# Substitutions in a minibinder against a bacterial DUF433 domain-containing protein

The starting design is a 67-residue, three-helix minibinder that has no reliably predicted position on its target, a bacterial DUF433 domain-containing protein. Every structure and outcome here is computed, and nothing about binding has been measured.

Target sequence: MSAVETYVRNDEHGVMRVGSTRVMLDSVVAAFQRGDSPESILQQYPSLSLEAVYGAITYYLAHRDEVDDYLRRQEQVWDEERARNADKPDPVTERLRLLKQARDRAG

Starting binder sequence: PTEFERALAVLERAEALRPAGNPELDRSVARLYAAIEEYQRTGSDASLHIFGVALREAAYAVRDIEQ

In silico complex, binder last:
Amino acid sequence: MSAVETYVRNDEHGVMRVGSTRVMLDSVVAAFQRGDSPESILQQYPSLSLEAVYGAITYYLAHRDEVDDYLRRQEQVWDEERARNADKPDPVTERLRLLKQARDRAG
Amino acid sequence: PTEFERALAVLERAEALRPAGNPELDRSVARLYAAIEEYQRTGSDASLHIFGVALREAAYAVRDIEQ
């Protein structure tokens, strides 16, 4: 087992997390794939250390097939939910807009 | 429920938890709103993926506080 294995763990629900934090591996990988620097990723997820950010990226690159399969399984849950509810009307997006607007005024 | 319906439910629960002042929850909520806006703007597979990640992150944060 390589030292990189210490940067990624499965939590009690099977979610891959970075180090001892609750930050999902999914989040770091998505930011990395979008081209964000490790320092930018740290600013977005300040509970991480820079070492943990690099460790998570290294883990992903070293276990690409496993992590890609995991990420695909996570997205498949959303695809199945989307298909099951495809004909729902659009008033939810207006509710989201109003909720955000109210939060922005309060804060 | 659709992704937007799930997001609404999570964000309403997060708003109820707002007085606790949990910074990690606040950050996850902000990221989720940003992801929703980007997906609404682009409709791309990449933005939908980020929306899903942000939604799961916020849902887990809410659950952990409600426990």
């Amino acid at each position: 087992m390589s030292a990189v294995e210490t940067y990624v763990r499965n939590d009690e629900h099977g979610v891959m997390r970075v180090g001892s934090t609750r930050v999902m591996l999914d989040s770091v990988v998505a930011a990395f794939q979008r081209g964000d620097s490790p320092e930018s990723i740290l600013q977005q997820y300040p509970s991480l250390s820079l070492e943990a950010v690099y460790g998570a990226i290294t883990y992903y690159l070293a276990h690409r097939d496993e992590v890609d399969d995991y990420l695909r399984r996570q997205e498949q849950v959303w695809d199945e939910e989307r298909a099951r509810n495809a004909d729902k009307p659009d008033p939810v997006t207006e509710r989201l807009r109003l909720l955000k607007q109210a939060r922005d005024r309060a804060g | 429920p659709t992704e937007f319906e799930r997001a609404l439910a999570v964000l309403e629960r997060a708003e109820a938890l707002r007085p606790a002042g949990n910074p990690e929850l606040d950050r996850s909520v902000a990221r989720l709103y940003a992801a929703i806006e980007e997906y609404q703007r682009t409709g791309s597979d990449a933005s939908l993926h980020i929306f899903g990640v942000a939604l799961r992150e916020a849902a887990y944060a809410v659950r952990d506080i409600e426990q």

Each variant is made from the best design so far, called the baseline, and compared with it.

1. R6V+Y33W+R56Q underperforms the starting design in silico. The substitutions remove an arginine from each of binder helices 1 and 3 and enlarge an aromatic side chain on helix 2. Neither design settles convincingly on the target, so contacts cannot explain the difference.

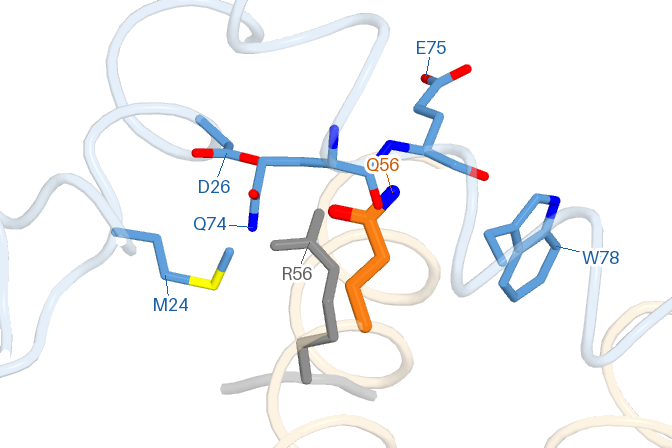
Binder R56Q with target M24, D26, Q74, E75 and W78, showing the old side chain in gray, the new one in orange and target residues in blue. Throughout, dashed lines are the polar contacts of just the one model drawn; the text goes by what most predictions agree on, which may be fewer bonds.

2. D64W gives a predicted loss. A small acidic side chain near the end of helix 3 becomes a bulky aromatic one. The binder's placement is still uncertain, so it is unclear whether the missing charge or the added bulk is responsible.

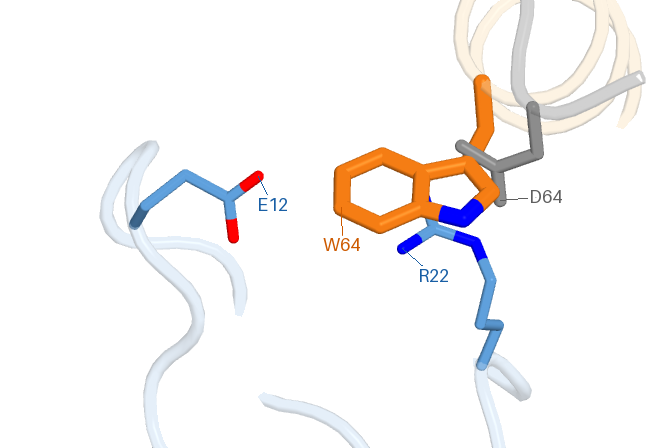
Binder D64W with target E12 and R22.

3. F4I+Q40A+R56E also underperforms in silico. It removes an aromatic ring from helix 1, shortens a polar side chain on helix 2 and reverses a charge on helix 3. There is again no dependable pose to interpret, and no single substitution can be blamed.

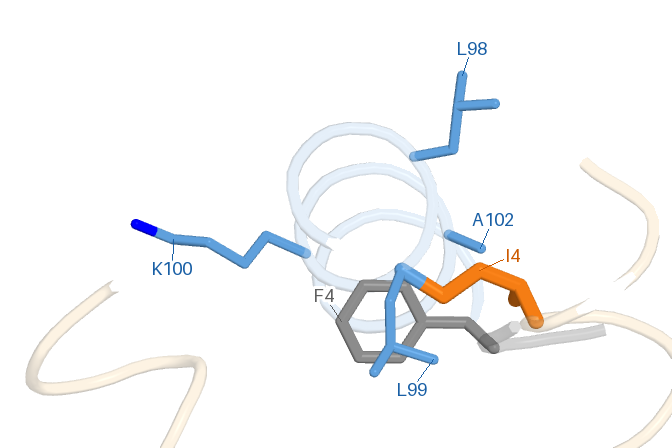
Binder F4I with target L98, L99, K100 and A102, the earlier binder overlaid on the variant's pose.

4. Q40M+V53L leaves the prediction about level. Methionine makes a helix 2 site more hydrophobic and leucine adds a little bulk on helix 3, but the binder still lacks a well-defined position. The starting design remains the baseline.

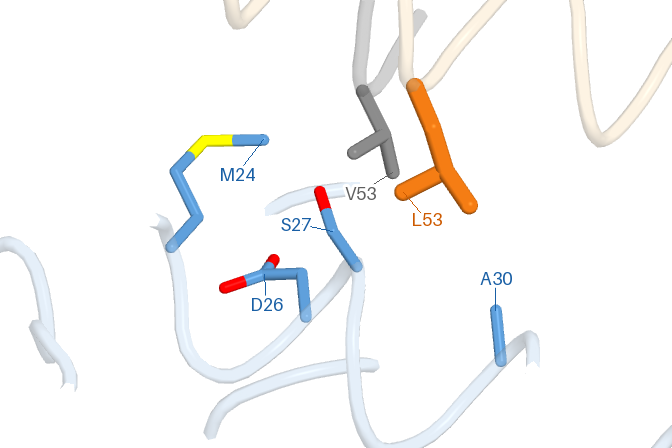
Binder V53L with target M24, D26, S27 and A30.

5. A61L produces a large predicted gain and becomes the baseline. The binder now takes a defined position on the target, yet its new leucine on helix 3 makes no consistent target contact, so direct contacts do not explain the result. One possibility is that the larger hydrophobic side chain improves packing among the binder's own helices and steadies the face they present.

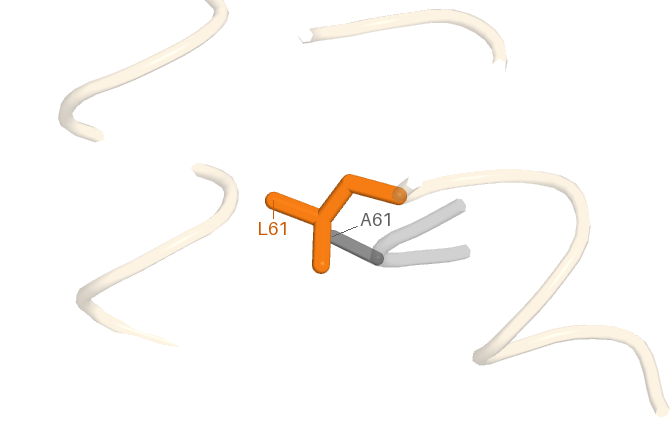
Binder A61L, with no target residue near enough to be drawn.

6. With A7T+D64S, the modelled interface deteriorates sharply. In the baseline, binder A7 on helix 1 just grazes target L96, and binder D64 forms a salt bridge with target R22. The variant has no reliable pose at all. Serine cannot replace the charge of aspartate, and the β-branched threonine suits a helix less well than alanine, so either substitution could contribute.

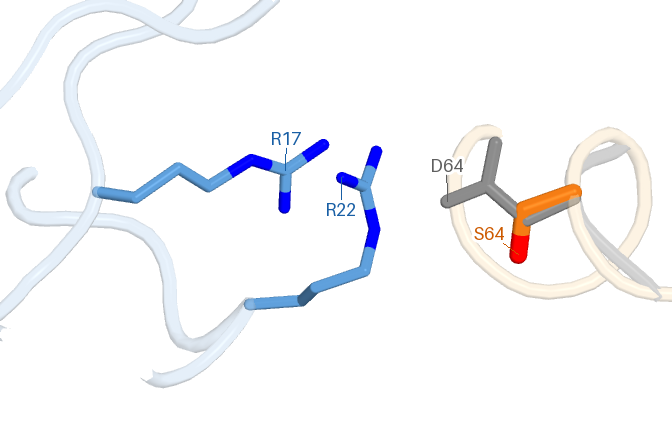
Binder D64S with target R17 and R22, the variant overlaid on the baseline's pose.

7. N22D outperforms the baseline in silico and is carried forward with A61L. The asparagine, in the loop between binder helices 1 and 2, has no persistent target partner, whereas the aspartate forms a salt bridge with target R22. The two side chains are nearly the same size, which suggests that the added negative charge is what helps. Other contacts shift too: binder E24 also pairs with target R22, while binder D64 gives up its bridge to that residue. Binder T2 and F4 come to rest against target N85 and D90 respectively, and binder R18 and E57 each lose a hydrogen bond.

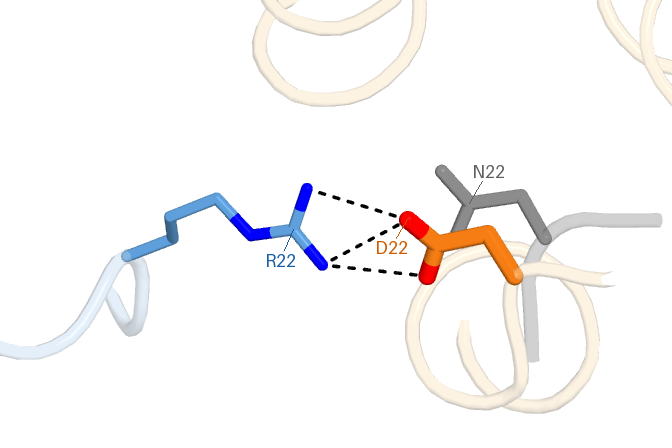
Binder N22D with target R22.

8. P1K+Y33K brings a predicted loss. Binder Y33 on helix 2 lies against target K100 and R103, and the N-terminal binder P1 brushes target E81, R84 and N85. Neither new lysine holds a target contact, and the packing of binder T2 and F4 is lost as well. A tyrosine ring can lie along the long side chains of lysine and arginine, while another positive charge is probably repelled, although this pair of substitutions does not isolate that effect.

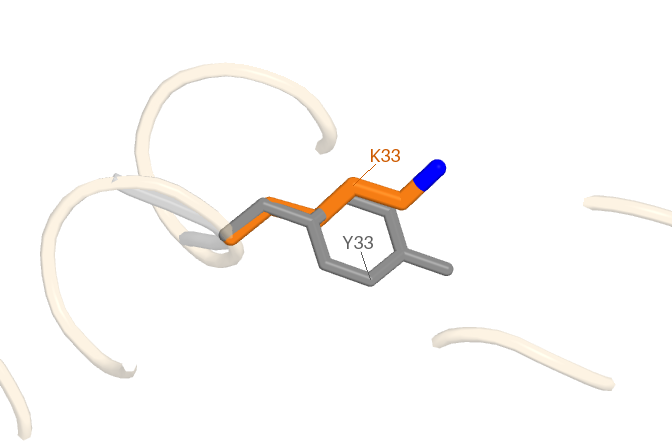
Binder Y33K, the earlier binder overlaid on the variant's pose, with no target residue near enough to be drawn.

9. F4Y+F51S underperforms in silico. On helix 1, binder F4 sits against target D90 and L96; the tyrosine keeps target L96, adds target V92 and hydrogen-bonds to target D90. On helix 3, binder F51 packs against target W78, which the serine scarcely reaches. Losing that aromatic contact is the likelier cost, though the two substitutions are not separated. The variant falls behind despite the tyrosine's hydrogen bond and a restored one between binder E57 and target S27.

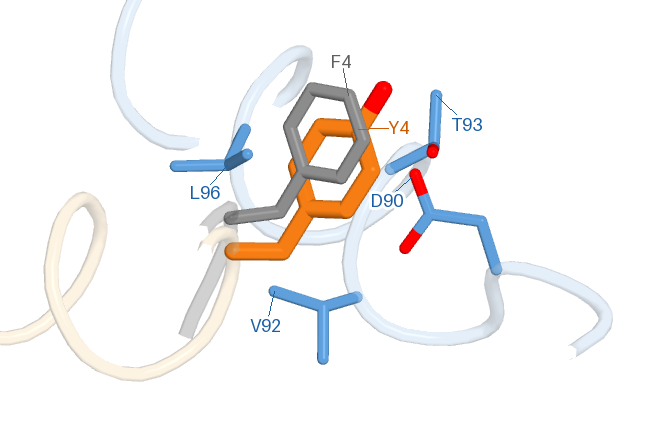
Binder F4Y with target D90, V92, T93 and L96.

10. The modelled interface improves with A30D+Y33Q+A54R, and all three join the baseline. Neither binder alanine has a consistent target contact. In their place, binder D30 on helix 2 forms a salt bridge with target R103, and binder R54 on helix 3 hydrogen-bonds to target Y45, although it also comes near the like-charged target R34. Binder Q33 retains the tyrosine's contact with target K100 but lets go of target R103. Elsewhere, binder L8 and E12 gain packing against target L99, binder R31 moves from target Y45 to Q44, and binder F4 and V53 each lose a contact. The new polar pairings plausibly outweigh the losses, but the gain belongs to the set as a whole.

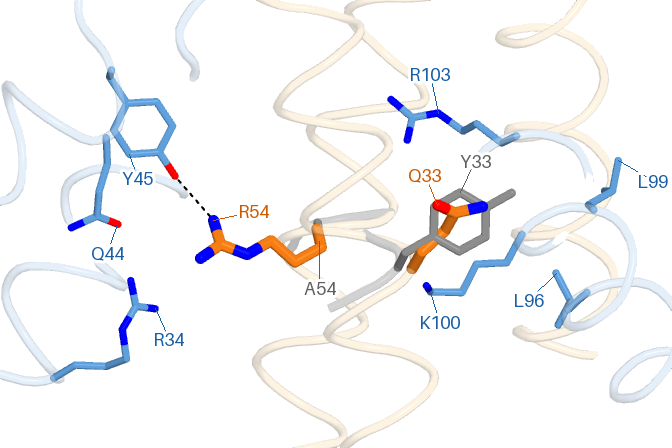
Binder Y33Q and A54R with target R34, Q44, Y45, L96, L99, K100 and R103.

11. R63Q causes a large predicted loss. Binder R63, near the end of helix 3, lies against target H13 and close to the positive charge of target R17. Glutamine removes that apparent repulsion and hydrogen-bonds to target H13, which might look like a good trade. However, the packing against the histidine goes, as do the hydrogen bond from binder Y60 to target Q74 and the contact of binder E5 with target V92. The reach and flat guanidinium group of arginine may be worth more here than the nearby like charge costs.

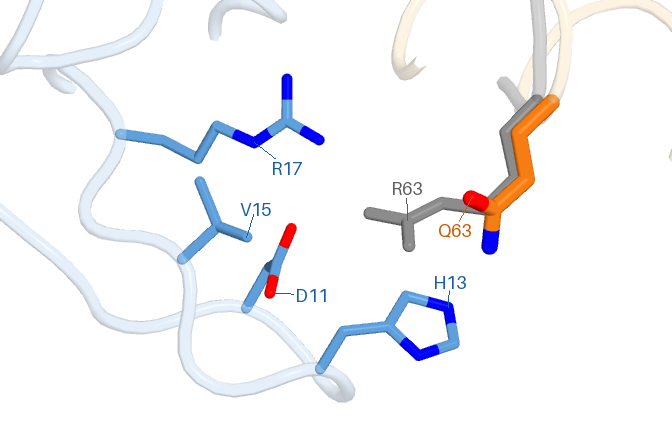
Binder R63Q with target D11, H13, V15 and R17.

12. R63S likewise underperforms in silico by a wide margin. Where the arginine meets target H13, the short serine keeps no target contact. Binder E12, E24 and R31 also lose contacts with target L99, S47 and Q44 respectively, and binder E3 ends up near the like-charged target E81. Since both neutral polar replacements fare badly, the position appears to depend on arginine's length, shape or charge.

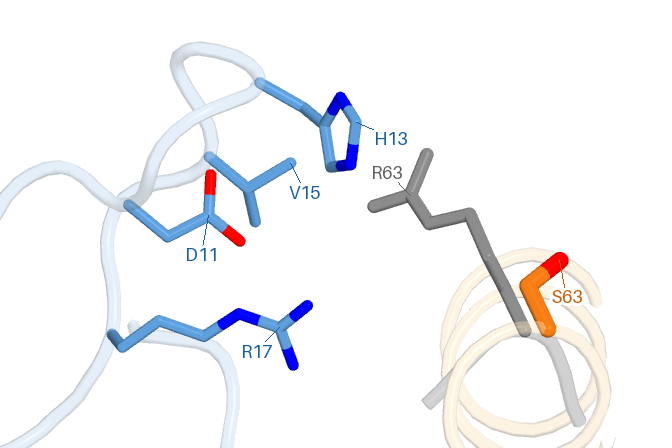
Binder R63S with target D11, H13, V15 and R17.

13. G52Y+E57D+Q67N makes essentially no predicted difference and is not kept. Binder G52 on helix 3 only skims target W78, while the tyrosine lies across target E75, W78 and D79 and hydrogen-bonds to target D79 and R82. The other two substitutions each shorten a side chain by one methylene. Binder D57 still touches target M24 but loses the glutamate's packing and hydrogen bonds with target S27 and Y45, and the C-terminal binder N67 loses the glutamine's hydrogen bond to target H13. The added and lost contacts may roughly cancel.

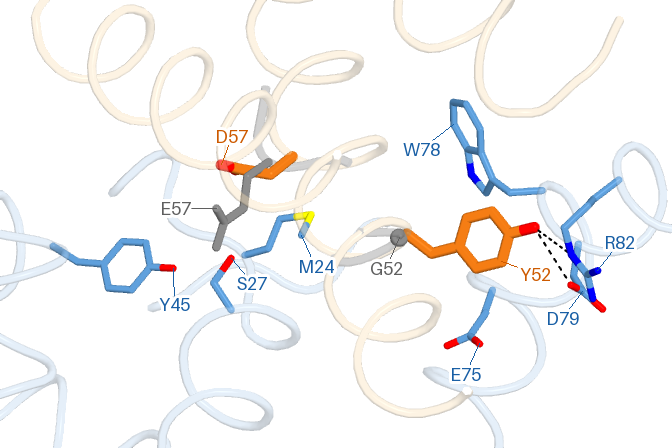
Binder E57D and G52Y with target M24, S27, Y45, E75, W78, D79 and R82.

14. E3I+G52R yields a predicted gain, and both enter the baseline. Unlike the glycine, binder R52 reaches target D79, packing against it and forming a salt bridge. On helix 1, binder I3 gives up the glutamate's contact with target W78, while binder Y60 gains both packing and a hydrogen bond with that tryptophan. Binder L8 and E24 each lose some packing. Both substitutions make the binder less negative near the acidic target stretch of D79, E80 and E81, so either could help, with the new salt bridge the most visible candidate.

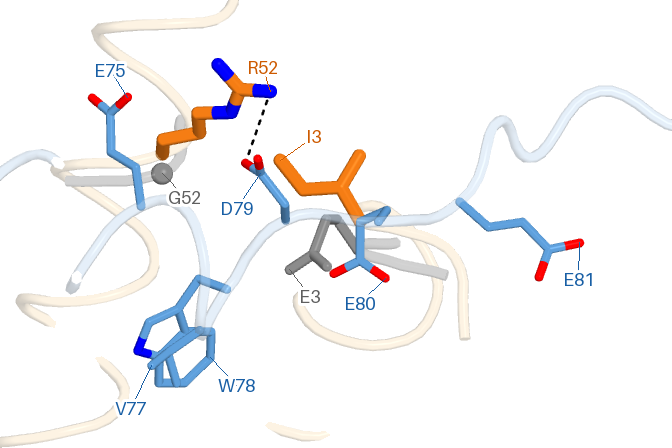
Binder E3I and G52R with target E75, V77, W78, D79, E80 and E81.

15. With R56A, the modelled interface deteriorates. Binder R56 on helix 3 forms a salt bridge with target D26 and fits against target M24, Q74 and W78. Alanine still touches target M24 and W78 but loses the bridge and the contact with target Q74, and the hydrogen bond from binder Y60 to target W78 also disappears. Arginine probably suits this mixed site because its long chain packs against hydrophobic neighbours while its charged tip meets the aspartate. Contacts gained elsewhere, including a salt bridge from binder E15 to target R103, do not make up the difference.

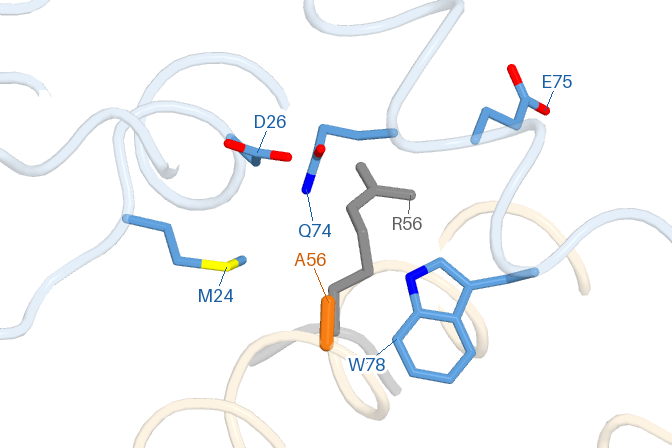
Binder R56A with target M24, D26, Q74, E75 and W78.

16. R6L+D26K results in a large predicted loss. Binder R6 on helix 1 hydrogen-bonds to the backbone of target V77, which a leucine side chain cannot do; the leucine merely grazes target W78. On helix 2, binder D26 lightly touches target R103, and the lysine has no lasting contact. The salt bridge from binder D30 to target R103 is lost too, perhaps because a positive charge one helical turn away competes for the aspartate or repels the arginine. The share of each substitution is unresolved.

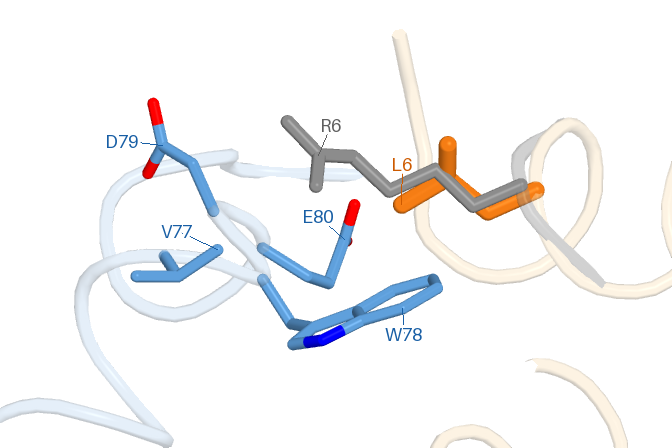
Binder R6L with target V77, W78, D79 and E80.

The best design overall is variant 14, which carries E3I+N22D+A30D+Y33Q+G52R+A54R+A61L. It far outperforms the starting design in silico, and its interface is predicted with confidence.

Final binder sequence: PTIFERALAVLERAEALRPAGDPELDRSVDRLQAAIEEYQRTGSDASLHIFRVRLREAAYLVRDIEQ

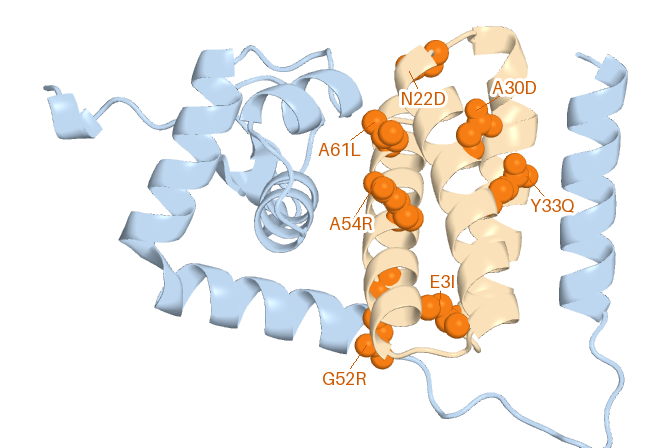
The whole final complex, with the target in pale blue, the binder in pale orange and the side chains that differ from the start as orange spheres.

The predictions favor an interface carried mainly by binder helix 3. The clearest evidence, from single substitutions, supports leucine over alanine at binder position 61, arginine at 63 against target H13, arginine at 56 against target D26, and aspartate at loop position 22 against target R22. In the final model, binder L61 also touches target R22, binder E57 reaches target S27 and Y45, and the aromatic binder Y60 covers target V15, M24 and W78.

Around that core, the predictions favor matched charges, although the evidence comes from combined substitutions or uncertain poses: aspartate at binder position 30 for target R103, arginine at 52 for target D79, and aspartate at 64 near target R17 and R22. With the same caution, they favor keeping binder R6 for the backbone of target V77 and an aromatic residue at binder position 51. They disfavor shortening binder R56 or R63, even where that relieves a like charge, and, less certainly, placing lysine at binder position 26 or 33, near the basic patch of target K100 and R103.